# Side-chain replacements in a minibinder against ribosome-binding factor A

The target was ribosome-binding factor A from Pseudomonadota.

Target sequence: MTRSRKSSSQGPTQRQLRVGEEIRHILATILSRGDYSHPLLEEASVIVTEVRISPDLKHAKVFITSLGGKKMEAVVKILNEASSQLRNSLGRALTIKYTPQLQFKADTTFEEAAKIATLLHSDHVAQDLKKK

Starting binder, 84 residues: QSILEELLKEFQNGELNSVEAIEKKVEELDRNYGDDDEVVRKLIKKLLKEIKHGKFNDEEDIFELIFMLIQIIIIILKAQKRNQ

Modelled complex:
Amino acid sequence: MTRSRKSSSQGPTQRQLRVGEEIRHILATILSRGDYSHPLLEEASVIVTEVRISPDLKHAKVFITSLGGKKMEAVVKILNEASSQLRNSLGRALTIKYTPQLQFKADTTFEEAAKIATLLHSDHVAQDLKKK
Amino acid sequence: QSILEELLKEFQNGELNSVEAIEKKVEELDRNYGDDDEVVRKLIKKLLKEIKHGKFNDEEDIFELIFMLIQIIIIILKAQKRNQ
């Protein structure tokens, strides 16, 4: 453990991780307050699950999901269309000098959850579930 | 072993076939993981509120609730990974 901690890292730096987490919390707050008022965003219960920031801190991929999977494609589209406005709001709360550009993406683990739920629904008809 | 495997086993055993059973499972997740991450806590509170308002009544609603549980568990697992 101690030896593997020589200042070289194979993944994101600690600075990238810290900035990514700060952005996640700020964006979650902005979206939950409803200050960017779009009816679909209020209805859909948008959740920011992860933010991955580039090494130069200029680009942030913002992974989102909605509870129950409602209107995911529309939510991602709306958030990307509003990315400049959301970036401005983020910049007012961030302490670093350069506010990264935002790209919103659907969280891929959400697709995994949907696939599992579909299999459980289909297995409800299949006889395997009723035998132990 | 995993929280997800536990949920799938409970579903297969017929232990999650009512809104009441699922509400109890959500409350269990709240007790065990609700303090670990702000996103997890917010999701759990919102889901419990919707259940208490009677939004879920039918058989298809059970599968929708199971989907939401799987979603919450995946987010819990991601939060645990971040805290390492």

All structures and binding outcomes described here were predicted by computation, and none was measured.

## The fourth helix and the approach to target R24

The first mutant combined I66P and K78A in the binder's fourth helix. I66 had grazed target L120, while K78 had formed salt bridges with target E50 and D107 and rested against T109. Predicted binding held, and the starting design remained the reference, the best design so far and the parent of the next mutant. Neither new residue kept a lasting contact, which suggested that the salt bridges contributed little, as is common for exposed ion pairs.

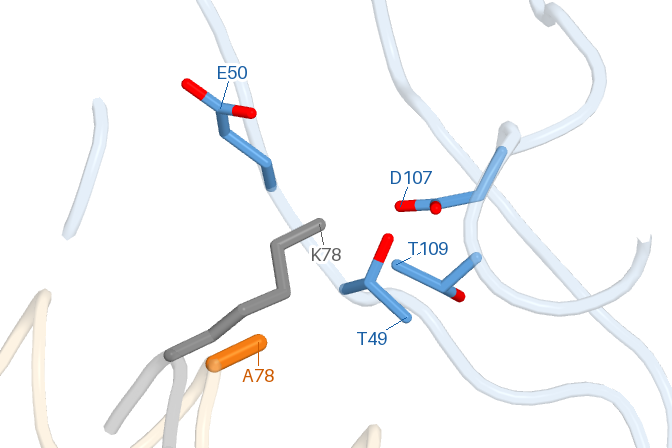
K78A near target E50, D107 and T109, with the old side chain gray, the new one orange and target residues blue. Each close-up shows one of several predicted models, with close polar atoms joined by dashes; the description keeps to bonds found in a majority of the models.

The next mutant carried I66T and I74V, the latter shortening a side chain that lay against target T109 and A113. It matched the reference in predicted binding and was not kept. T66 met target H121 instead of L120, V74 retained only T109, and binder F63 lost target H124. These small adjustments apparently cancelled out or mattered little.

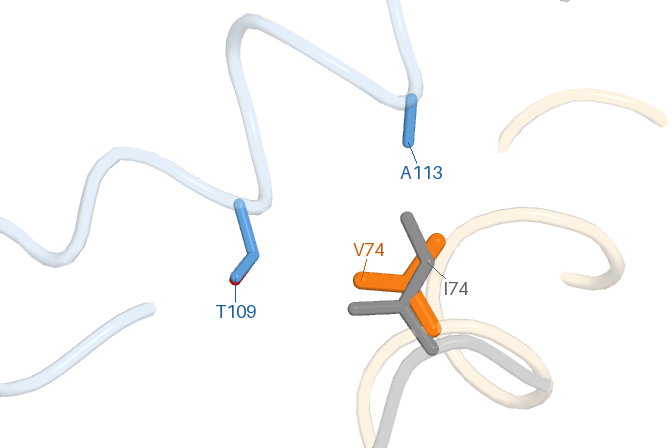
I74V beside target T109 and A113.

E38I and R82A removed two binder charges. E38 had only brushed target H25; R82 had paired with target E21 and hydrogen-bonded to the T49 backbone, but also sat near the like-charged R24. Binding was expected to be stronger, and this mutant became the reference. I38 settled against H25, A82 against E21, and binder V39 against R24. Added nonpolar contact and relief of repulsion may have outweighed the lost polar bonds, though neither replacement was tested alone.

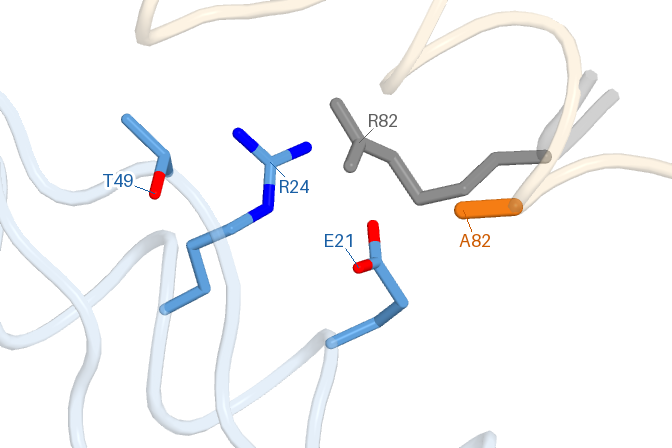
R82A among target E21, R24 and T49.

I38M and E64N then altered the binder's new contact with target H25 and its salt bridge to target K70. The predicted advantage went to the reference. Neither M38 nor N64 engaged the target consistently, and binder V39 left target R24. Flexible methionine may have held H25 less well than branched isoleucine, but the lost ion pair could also have been responsible.

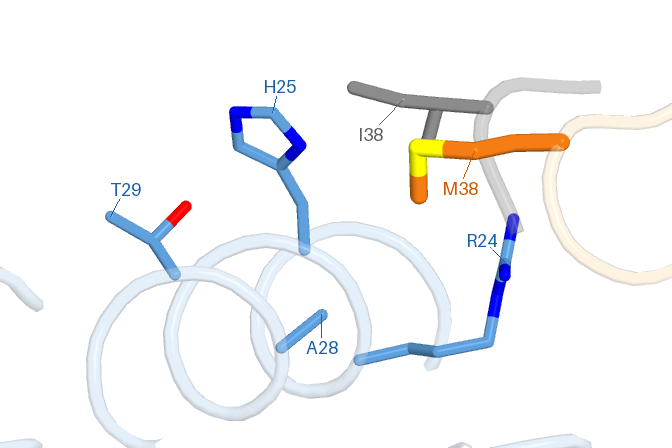
I38M near target R24, H25, A28 and T29.

## The target's C-terminal helix and the L67 loop

F67V was introduced alone, replacing a binder ring that spanned target G68, G69, A113, A114 and A117. The models indicated tighter binding, and the replacement was carried forward. V67 gave up the glycines, kept the alanines and reached target F110. Binder F63 gained target A117 and T118, and binder L47 gained target L67. A smaller side chain probably let the neighboring surfaces sit closer together.

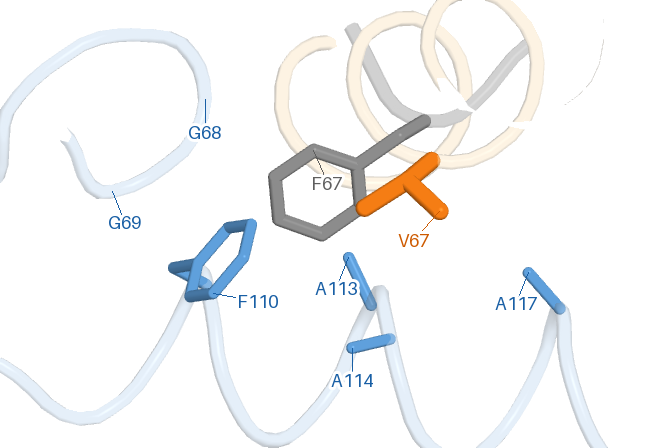
F67V among target G68, G69, F110, A113, A114 and A117.

I70Y and Q71V changed adjacent binder residues. I70 had nestled against target A113, I116 and A117; Q71 had touched target F110 and hydrogen-bonded to T65 and the backbone of S66 and G68. Relative to the reference, the pair made the predicted interaction far weaker and was discarded. No reliable bound arrangement emerged, so new contacts could not be assigned. Tyrosine may have been too large for its site, and valine has no side-chain group for hydrogen bonding; either could have been decisive.

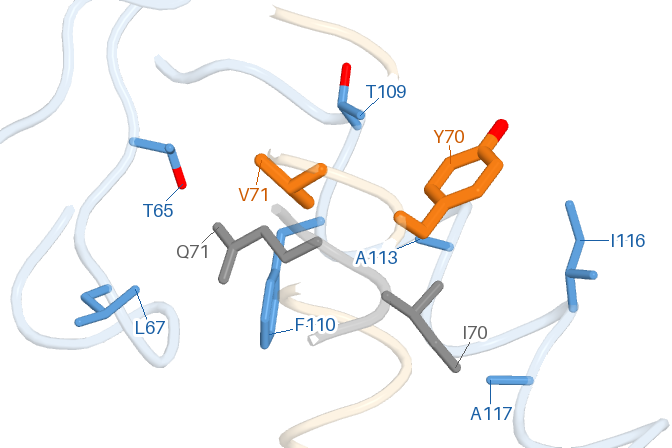
Q71V and I70Y with target T65, L67, T109, F110, A113, I116 and A117.

In the binder's first helix, L8I and F11Y replaced residues that both leaned on target L120, with F11 also reaching H124. Predicted binding improved, making this the new reference. I8 preserved the L120 contact, while Y11 kept both partners and added H121. Tyrosine offers an aromatic face with a polar tip, plausibly a good match for histidines, although I8 may have shared the credit.

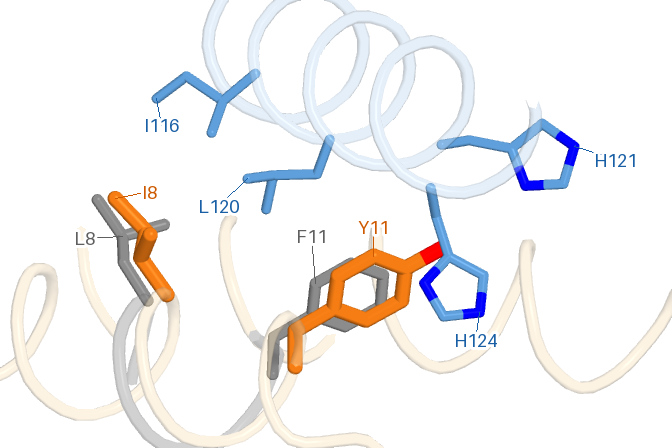
F11Y and L8I beside target I116, L120, H121 and H124.

I66L and V67A returned to the fourth helix, where I66 skimmed target A117 and V67 contacted target F110, A113, A114 and A117. This mutant equalled the reference in modelled binding and was set aside. A67 kept only F110, while L66 made fuller contact with A117. Leucine may have compensated, but shrinking position 67 further brought no evident benefit.

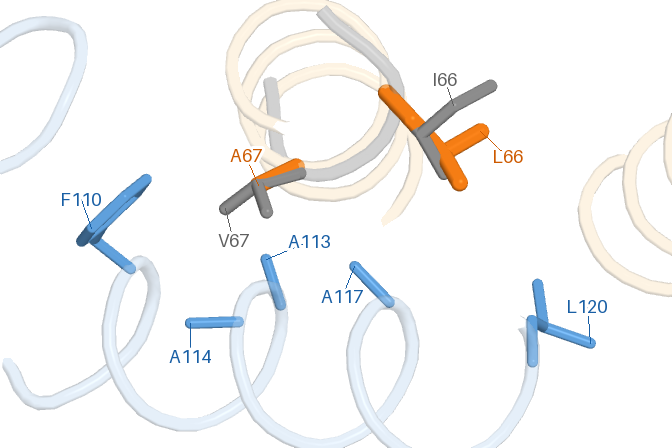
V67A and I66L near target F110, A113, A114, A117 and L120.

K46E accompanied Q71M. Binder K46 had lain against target S45 and L67, and Q71 still made its hydrogen bonds to target T65, S66 and G68. Expected binding was weaker, so the reference stood. E46 hydrogen-bonded to S45 but left L67; M71 touched target L67, T109 and F110 without any hydrogen bond. As with valine, losing the glutamine amide was a likely cost, though the new negative charge at 46 could have contributed.

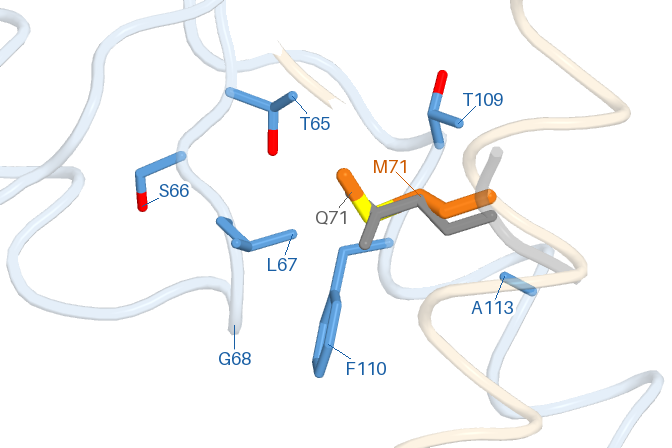
Q71M among target T65, S66, L67, G68, T109 and F110.

## The target's strands and their margins

V19P, in the binder's second helix, and A79I, in its fourth, replaced residues with no persistent target contact. The predicted advantage went to the mutant, which became the reference. P19 stayed clear of the target and I79 only grazed R24. Binder Q71 gained a hydrogen bond to target T109, while binder E64 lost its salt bridge to target K70. These contacts did not clearly explain the gain.

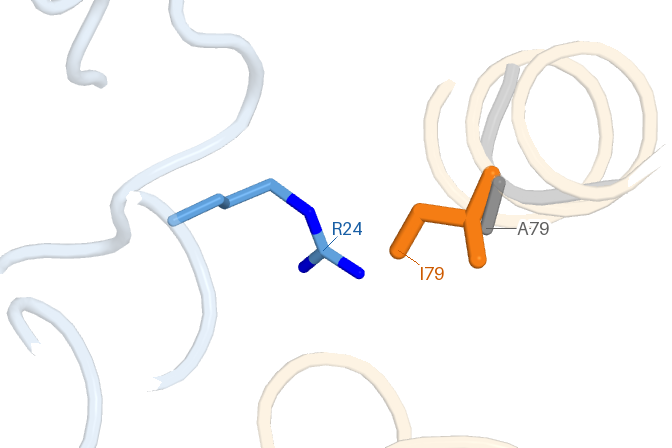
A79I beside target R24.

M68L and I75L exchanged one nonpolar residue for another at two binder sites. M68 had covered target L67 and G68, and I75 target T49 and T109. The models indicated looser binding, and both replacements were dropped. L68 lost G68; L75 added target I47, but binder K42 lost its hold on target V46 and I47, and Q71 its bond to target T65. Altered side-chain shape may have disturbed the fit around the glutamine.

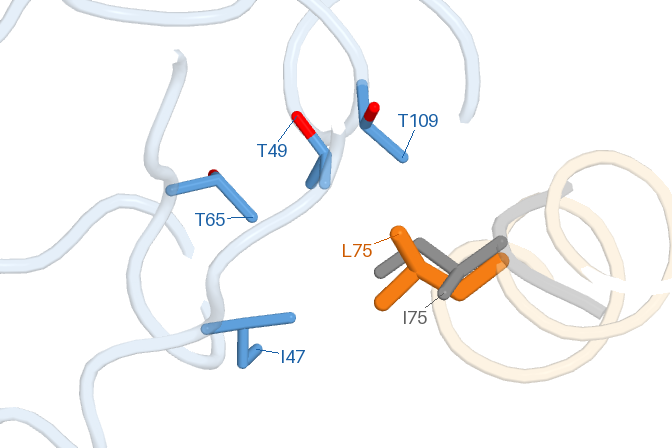
I75L among target I47, T49, T65 and T109.

L43A and K46M lay in the binder's third helix, where L43 contacted target I47 and L67, and K46 target S45 and L67. Together they made the predicted interaction stronger and entered the reference. A43 kept I47, and M46 lay across S45 and I47. Further along, binder D37 and I38 engaged target H25, and V39 regained target R24. Less bulk at 43 and an uncharged chain at 46 may have reseated the helix against this partly nonpolar surface.

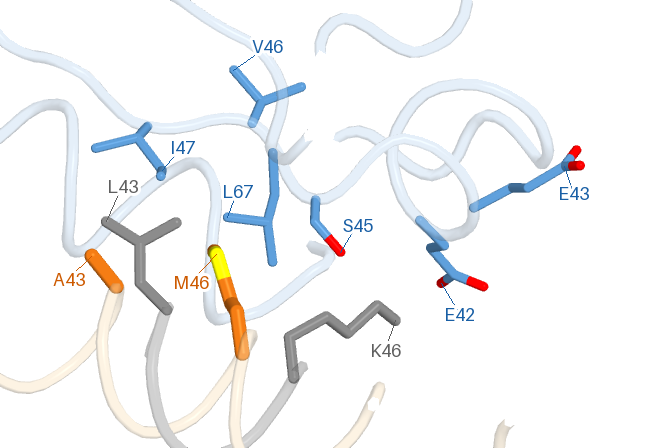
K46M and L43A near target S45, V46, I47 and L67.

## Along the target helix from T109 to H124

I72V and I74L changed binder isoleucines that touched target L67 and target T109, E112 and A113, respectively. Predicted binding held, leaving the reference unchanged. V72 nearly lost L67, and L74 traded T109 for I116. Binder K78 formed salt bridges with target E50 and D107, while Q71 lost its bond to T109. Gains and losses apparently balanced.

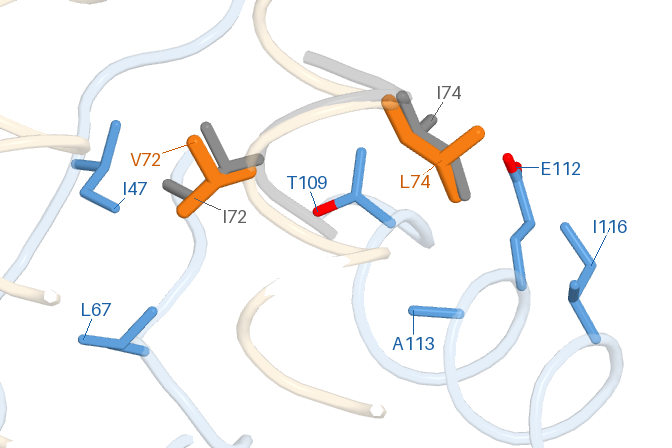
I74L and I72V with target I47, L67, T109, E112, A113 and I116.

Q12K placed a positive charge on the binder where glutamine had made glancing contact with target D123. The mutant performed like the reference in predicted binding and was not retained. K12 did form a salt bridge with D123, but at the interface's edge, competition from water probably left little net benefit.

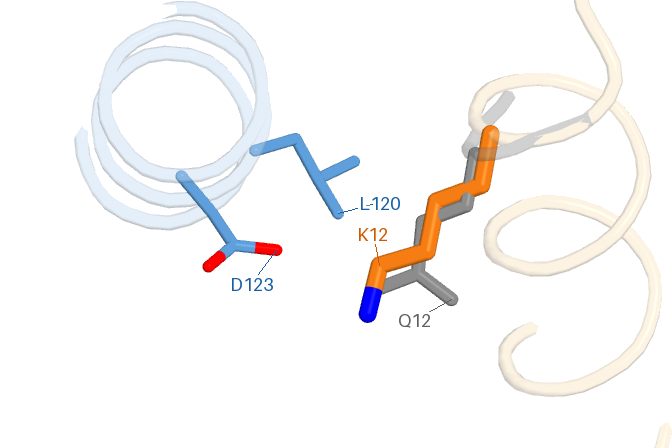
Q12K near target L120 and D123.

F63M was paired with I74L. Binder F63 had rested on target A117, T118 and H121, and I74 on target T109, E112 and A113. Expected binding was on par with the reference, which stayed in place. M63 lost T118, L74 added I116, and binder Q71 again lost its bond to T109. Both sites seemed to accept alternative nonpolar side chains.

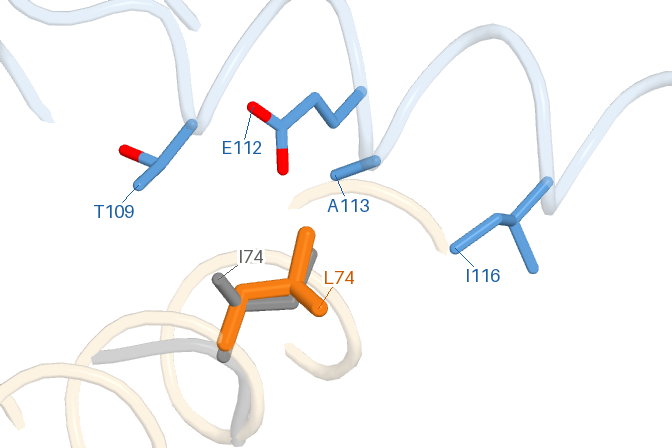
I74L against target T109, E112, A113 and I116.

F63M was also combined with K24S, at a second-helix binder position with no regular target contact. The predicted comparison was a tie, and neither replacement was adopted. S24 remained out of contact, M63 kept only target A117, and binder Q12 hydrogen-bonded to target D123. The ring at 63 again appeared dispensable.

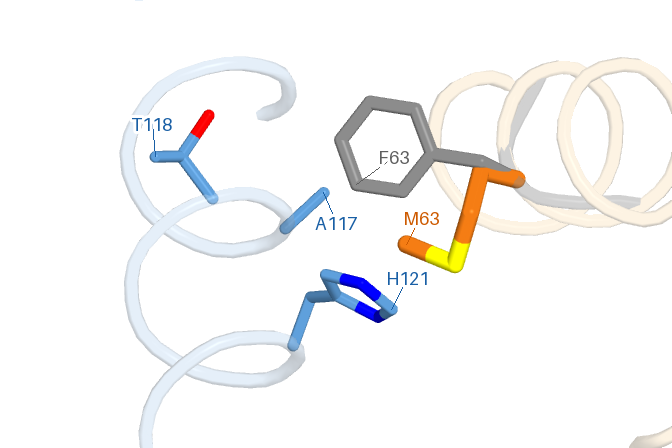
F63M beside target A117, T118 and H121.

## The interface as a whole

The best design was the reference established by L43A and K46M, which also carried L8I, F11Y, V19P, E38I, F67V, A79I and R82A. It was predicted to bind far better than the starting design, with a confidently modelled interface.

Final binder: QSILEELIKEYQNGELNSPEAIEKKVEELDRNYGDDDIVVRKAIKMLLKEIKHGKFNDEEDIFELIVMLIQIIIIILKIQKANQ

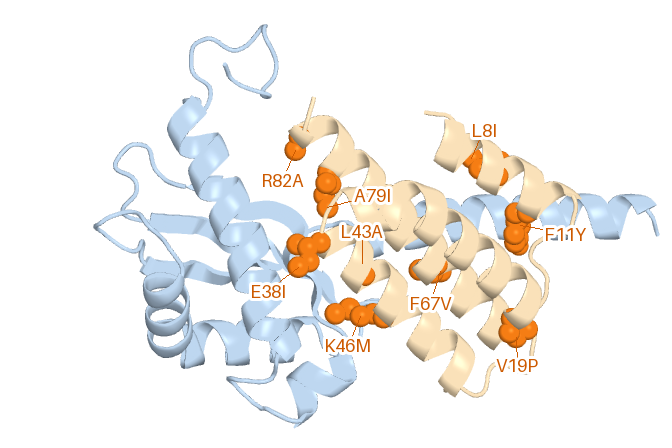
The final complex, with the target pale blue, the binder pale orange and side chains that differ from the start as orange spheres.

The predictions favored a closely fitted, mostly nonpolar face around binder Q71, whose amide bonded to target T65, T109 and the S66 and G68 backbone. Against the alanine-rich stretch of the target helix, they favored a small side chain at binder 67 and retained isoleucine at 70. Binder I8 and Y11 covered target L120 and the nearby histidines, while positions 63 and 74 tolerated other nonpolar residues and 66 accepted varied ones.

On the other side, the preferred arrangement placed binder A43, M46 and I75 against target I47, binder M68 over target L67 and G68, and binder I38 against target H25, with alanine rather than arginine at 82 to keep positive charge away from target R24. Most of these preferences came from paired replacements and remained inferences.

The predictions argued against bulk at binder 67 and, less separably, against a large ring at 70, loss of the amide at 71, or leucines at both 68 and 75. Adding salt bridges at the rim, through binder 12 or 78, brought no predicted gain.